Client: The target is a DUF3887 domain-containing protein: MKSTPSNQPEQSVQKTFTNLINALEQNNYTNFISQGNPAFKEGLTKQIFTHVSEQLAPRLKKGYSSVFLTKLNQQGYQVYLWKLSFKDGSDDIVARLSLKDAKVAGFWLN

The starting antibody Fv is: VH: QVQLVQSGAEVKKPGASVKVSCKAFGYKITTSYIHWVRQAPGQGLEWVGWILPYDGDTNYAQKFQGRVTMTRDTSISTAYMELSRLRSDDTAVYYCARALMLRGYLDIWGQGTMVTVSS VL: DIQMTQSPSSVSASVGDRVTIACRASESIFKVLNWYQQRPGKAPQLLIYAASILHSGVPSRFSGSGSGTDFTLTINSLQPEDFATYYCQQALTFSWTFGGGTKLEIK

Predicted starting complex, target first:
């Protein structure tokens, strides 16, 4: 059997996550919403994105690591969780990515 | 400037239904989730569910599955929660609250709507 | 569902006191925990998110800590406006759950 209990998401999902984090680091709204479904694109205004990006980008640029935590199936969504840890010693956060029909339906940073 | 304004208090008999409204001011309701949270007199907060007004998608707490329906009318920036087959232990203040995209918390709350279920 | 247990259910304290409130999750929620303050007769208000990050406008006398299943909210040097009920809430899963609340009363 080739599948392992996952400490890794599918490659396409990992790439989507990396692209979202890179877009936050670079304050790149257009790239951030590009893989979103229509609800995600409508819900995530440039104002909301910019506020989060300005809070998070300095921490990302000082260095971070990400560790995949788990995948959940929740009411037809596929939900993926990563821990972000920061070199500046600030608190870890959890990134939660939800997909519906292979498009980004939500992304949360707590 | 941003606020959620809810419909007024309701008095209902057991077995009836209630529909509470939640109107958004100062932002587009389609840019957020709307959550519903209730609080029985003297008790704690209990999560009922959420709706995403953009497309109407919903997620309900299991306790309310089959009795609660959340809807919206984006043309008037309003979300609704309907609870059916009411019983006395549904007496509570019902709050709507928003969660912006990228955030897993409730940053703006409505004033609450008291629903009293009595014979 | 992830159960959230708060302790104590109530506490009496004086202005200037330091108070610590505990919250325990039935399984790991990492740091995906929020704290809300509810003053009598008012809607709840967000106080802390991600276990330790103060929401905009929240005074620095409030702090949060913890990870996994065990979390604390600490209020240093209580002020009259801090007498309220405090709720923890997990936001890890779609089915959000609140703790039972801790009522902070003036002694």

Consultant: All structures and binding effects here are model predictions, so experiments might show something different.

Client: Numbering sequentially along each chain, the first design changes VH threonine 31 to proline. This CDR-H1 threonine rests against target Gly43 and Thr45. Tighter or looser binding?

Consultant: Neither, really, in the prediction. Proline keeps Gly43 but loses Thr45, and hydrogen bonds to target Gln55 and Asn110 disappear elsewhere. Those contacts seem dispensable, and the starting design remains the incumbent.

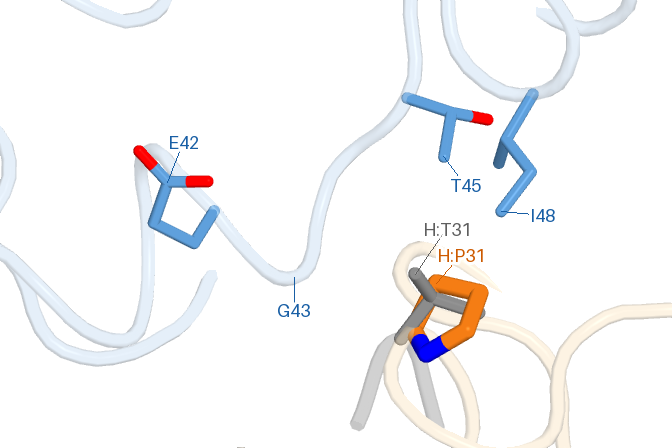
VH threonine 31 (gray) to proline (orange), with target Glu42, Gly43, Thr45 and Ile48 (blue). These views use one predicted model apiece and draw its polar contacts as dashes; the text goes by what most predictions agree on, which may be fewer bonds.

Client: VH Lys28 in CDR-H1 forms a salt bridge with target Glu42. Does changing lysine 28 to tyrosine make the association less stable?

Consultant: No, predicted stability is about the same. Tyrosine finds no lasting contact, so the bridge probably adds little, as is common where water competes for charges.

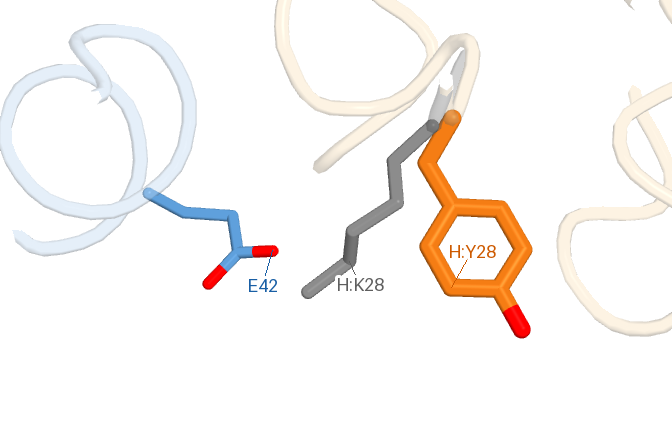
VH lysine 28 to tyrosine, with target Glu42.

Client: VH Asn59 in CDR-H2 touches and hydrogen-bonds to target Gln75. Is asparagine 59 to leucine favourable or unfavourable?

Consultant: Neither; it looks neutral in the model. Leucine still touches Gln75 but cannot make the hydrogen bond. Bonds to target Gln55 and Asn110 also go, perhaps offset by VL Phe94 reaching target Trp108.

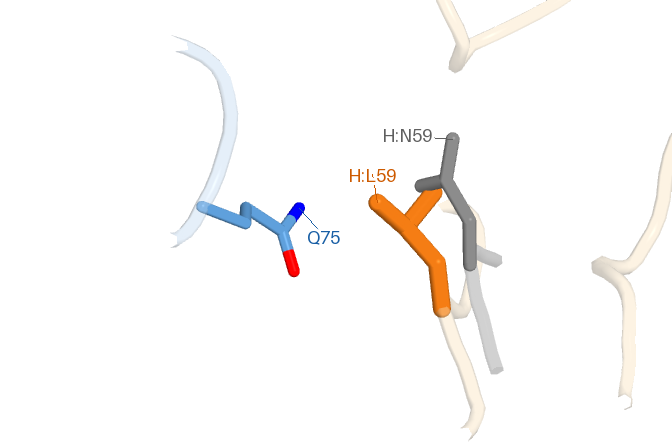
VH asparagine 59 to leucine, with target Gln75.

Client: VL Tyr49, in the framework, only grazes target Gln55. Does tyrosine 49 to lysine leave binding unchanged?

Consultant: No, predicted binding goes down. The complex cannot be placed reliably, and such a faint original contact doesn't explain the drop.

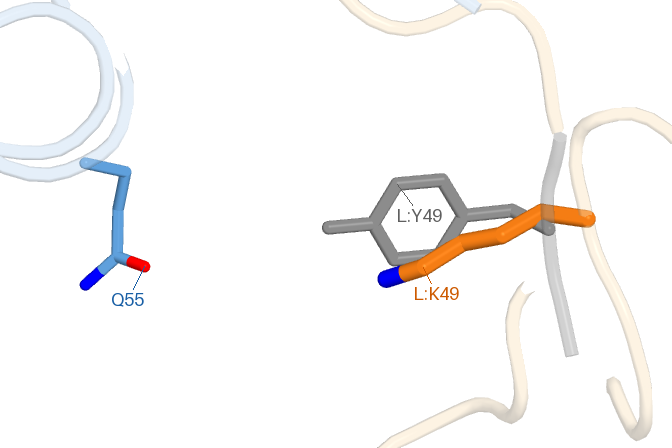
VL tyrosine 49 to lysine, with target Gln55.

Client: VH Leu102 in CDR-H3 sits among target Phe32, Leu44, Val52 and Phe107, and its backbone hydrogen-bonds to those of Phe107 and Leu109. Is leucine 102 to glutamine an upgrade?

Consultant: No, more of a predicted sidegrade. Of those contacts, glutamine keeps only Leu44. VH Met101 gains target Ala39, but other contacts fade elsewhere, so the structure doesn't explain the tolerance.

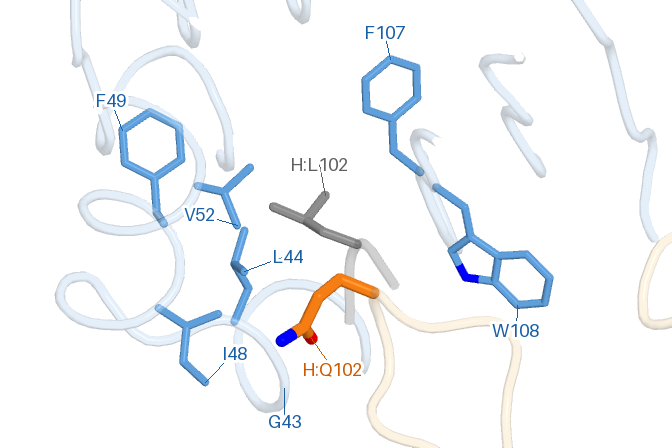
VH leucine 102 to glutamine, with target residues including Leu44, Val52 and Phe107.

Client: VH Tyr54 in CDR-H2 lies against the target's helical Pro38, Ala39 and Glu42. Does the tyrosine 54 to phenylalanine design bind more tightly than the incumbent?

Consultant: No, computed binding is essentially unchanged. Phenylalanine meets the same residues, suggesting the hydroxyl is unnecessary.

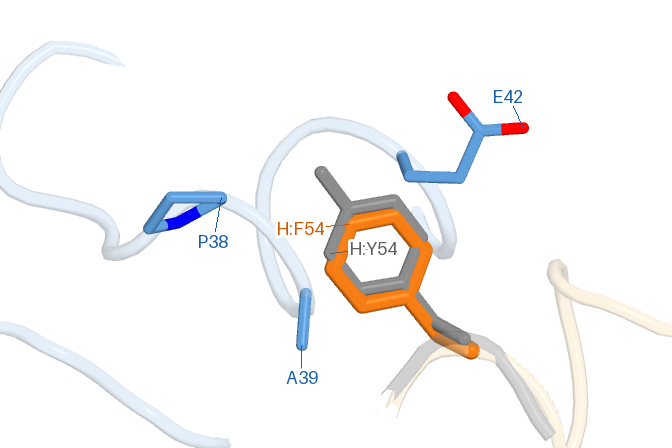
VH tyrosine 54 to phenylalanine, with target Pro38, Ala39 and Glu42.

Client: VL Val32 in CDR-L1 contacts target Val94 and Asn110. Tighter or looser after valine 32 to serine?

Consultant: Looser, by prediction, with no dependable bound arrangement. The smaller, polar serine probably cannot replace valine's nonpolar packing against the target's strands.

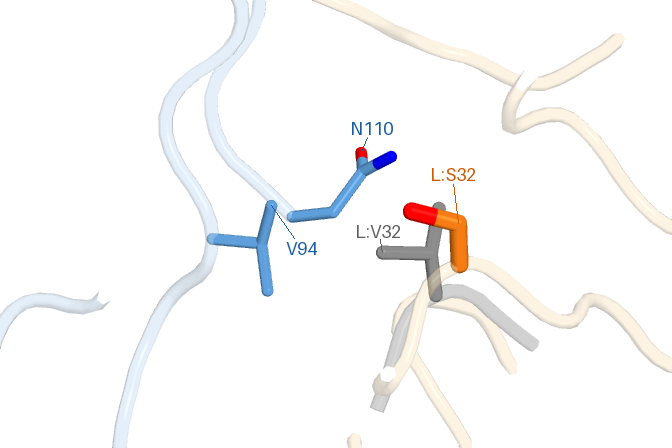
VL valine 32 to serine, with target Val94 and Asn110.

Client: VH Thr30 in CDR-H1 hydrogen-bonds to target Glu42. Does threonine 30 to valine destabilize the association?

Consultant: No, modelled stability is about the same. Valine, lacking the hydroxyl, merely brushes target Gly43, and the salt bridge from VH Lys28 goes too. Again, polar links to Glu42 appear to matter little.

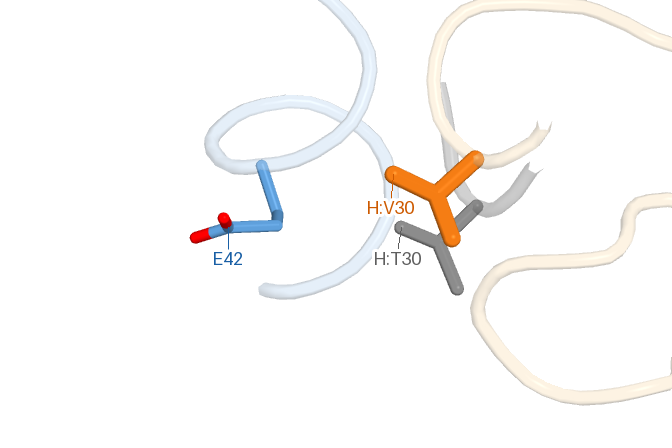
VH threonine 30 to valine, with target Glu42.

Client: VH Tyr33 in CDR-H1 leans on target Trp108. Is tyrosine 33 to tryptophan favourable or unfavourable?

Consultant: Favourable in the prediction, and this design becomes the incumbent. Tryptophan retains Trp108, while VH Met101 trades target Gly43 for Phe40 and Gly106. The broader ring may cover Trp108 better and help CDR-H3 settle.

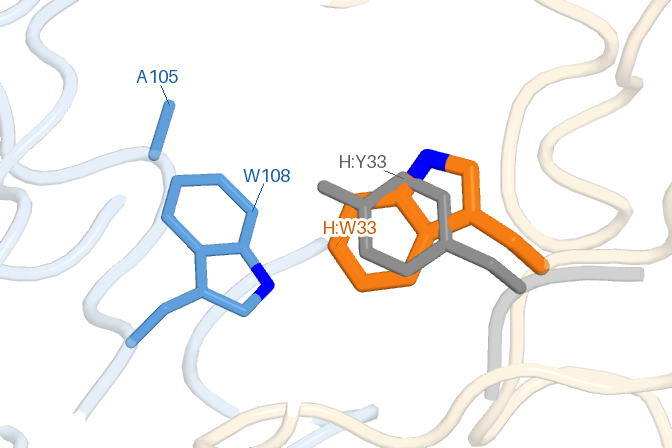
VH tyrosine 33 to tryptophan, with target Ala105 and Trp108.

Client: VL Leu92 in CDR-L3 presses against target Leu81. Does leucine 92 to glutamate leave binding unchanged?

Consultant: No, predicted binding falls sharply, and no trustworthy binding geometry emerges. A likely reason is the cost of stripping water from a charged group beside a hydrophobic strand residue.

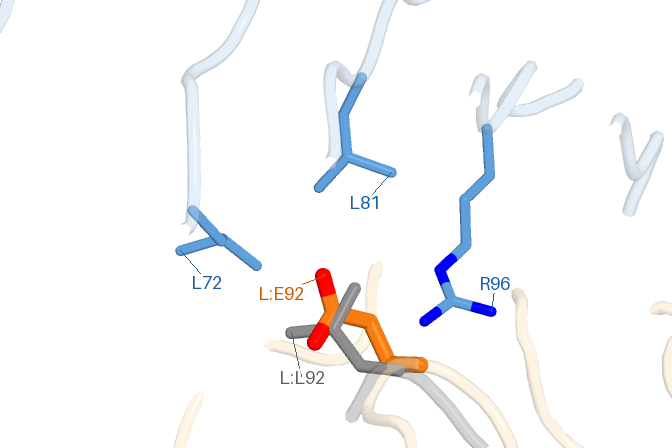
VL leucine 92 to glutamate, with target Leu72, Leu81 and Arg96.

Client: VH Gly104 in CDR-H3 has only glancing contact with target Arg96, Trp108 and Asn110. Is glycine 104 to tryptophan an upgrade?

Consultant: No, a predicted downgrade. The new ring meets Trp108, but VH Leu102 loses target Phe32, and VH Met101 exchanges target Leu44 and Gly106 for Gly43. The bulk seems to unseat its neighbours.

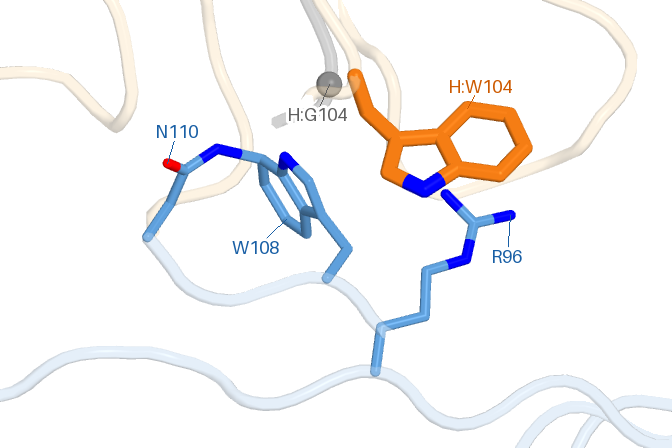
VH glycine 104 to tryptophan, with target Arg96, Trp108 and Asn110.

Client: VH Leu102 still has its hydrophobic pocket and backbone bonds. Does the leucine 102 to phenylalanine design bind more tightly than the incumbent?

Consultant: No, binding is expected to be weaker. The ring adds packing with target Ile48 and Leu109, but the backbone bonds go. VH Trp33 also loses target Trp108, and VH Met101 loses target Phe40 and Leu44. Since glutamine loses those bonds without penalty in the starting design, crowding is the likelier cause.

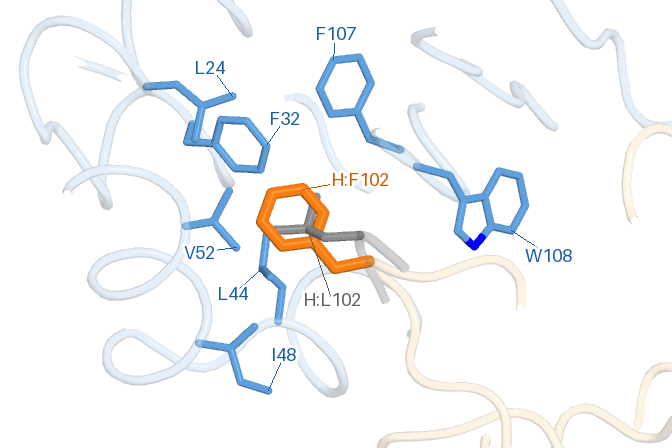
VH leucine 102 to phenylalanine, with target residues including Phe32, Leu44, Ile48, Val52 and Phe107.

Client: VL Phe30 in CDR-L1 covers target Leu69 and Leu81. Tighter or looser after phenylalanine 30 to methionine?

Consultant: Looser, the model predicts, although methionine keeps both leucines and adds target Val94. The contacts don't explain that; perhaps a rigid, flat ring suits these strands better than a flexible chain.

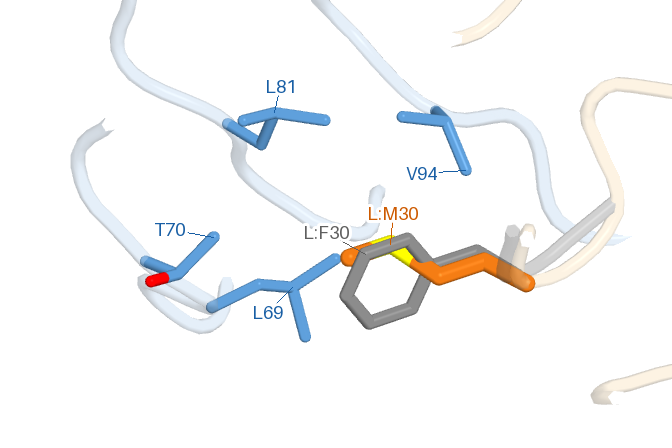
VL phenylalanine 30 to methionine, with target Leu69, Thr70, Leu81 and Val94.

Client: VH Ala99 in CDR-H3 has no consistent target contact. Does alanine 99 to glutamate make the association less stable?

Consultant: No, it is predicted to become more stable, so the edit joins VH Trp33 in the incumbent. Glutamate hydrogen-bonds to target Trp108, presumably at the ring NH. VH Met101 regains target Gly43 and VH Leu102 reaches target Ile48. These gains apparently outweigh losing contact with target Gly106 and hydrogen bonds to the target's Leu109 backbone.

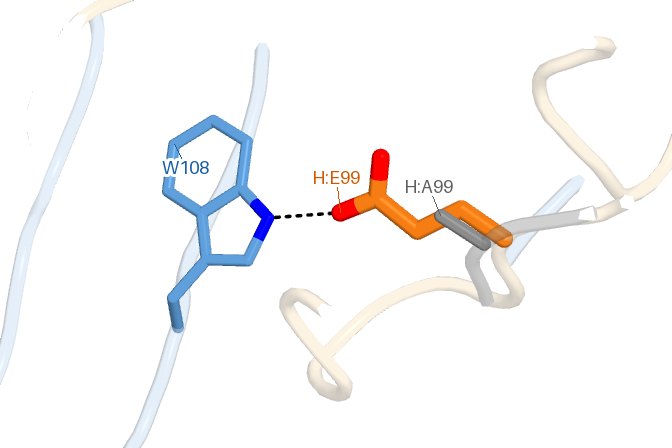
VH alanine 99 to glutamate, with target Trp108.

Client: VH Met101 in CDR-H3 now nestles against target Phe40, Gly43 and Leu44. Is methionine 101 to tyrosine favourable or unfavourable?

Consultant: Favourable, as modelled, and the edit is carried forward. Tyrosine keeps those contacts and hydrogen-bonds to the backbone of target Ala39, though VH Thr30 slips off target Glu42. The ring probably preserves the packing while the hydroxyl adds an anchor on the helix.

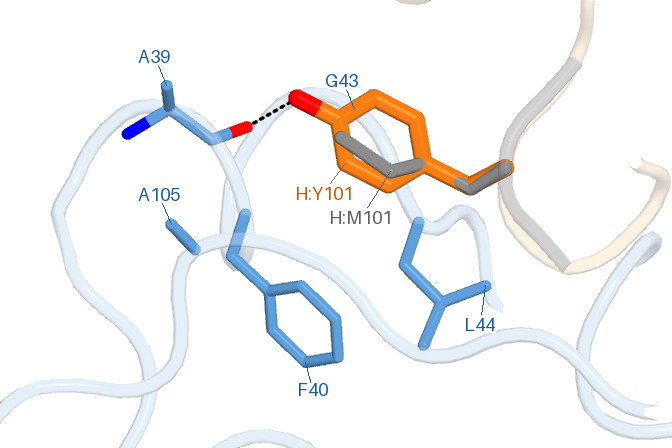
VH methionine 101 to tyrosine, with target Ala39, Phe40, Gly43, Leu44 and Ala105.

Client: Which design ranks highest overall?

Consultant: The one combining VH tyrosine 33 to tryptophan, alanine 99 to glutamate and methionine 101 to tyrosine. Its predicted binding is far better than the starting design's, and its interface is modelled with confidence.

Its sequence is: VH: QVQLVQSGAEVKKPGASVKVSCKAFGYKITTSWIHWVRQAPGQGLEWVGWILPYDGDTNYAQKFQGRVTMTRDTSISTAYMELSRLRSDDTAVYYCARELYLRGYLDIWGQGTMVTVSS VL: DIQMTQSPSSVSASVGDRVTIACRASESIFKVLNWYQQRPGKAPQLLIYAASILHSGVPSRFSGSGSGTDFTLTINSLQPEDFATYYCQQALTFSWTFGGGTKLEIK

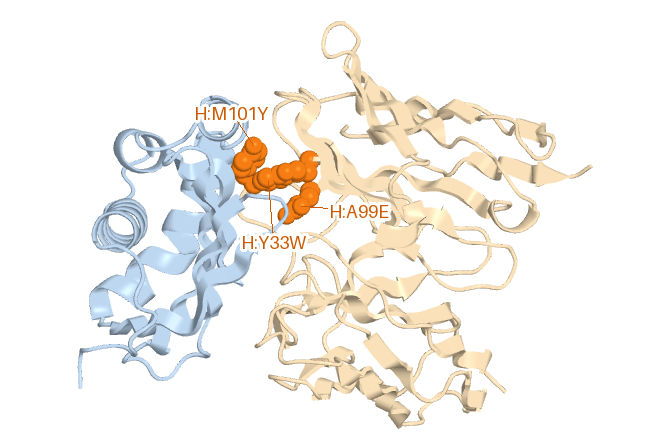
The final complex, with the target pale blue, the binder pale orange and the edited VH Trp33, Glu99 and Tyr101 side chains as orange spheres.

Client: What does this target want from a binder?

Consultant: The predictions favour engaging target Trp108 with a large aromatic at VH 33 and a hydrogen-bond acceptor, glutamate, at VH 99. At VH 101 they favour tyrosine, which combines packing around target Phe40 with a backbone bond. Leucine at VH 102 fits the pocket around target Phe32 and Phe107, although glutamine is tolerated.

Against the target's strands, they favour nonpolar side chains: a ring at VL 30, valine at VL 32 and leucine at VL 92. The tested edits at VH 28, 30, 31, 54 and 59 make little difference.

They argue against bulky rings at VH 102 and 104, methionine at VL 30, serine at VL 32, lysine in place of VL Tyr49 and, above all, a negative charge at VL 92 beside target Leu81.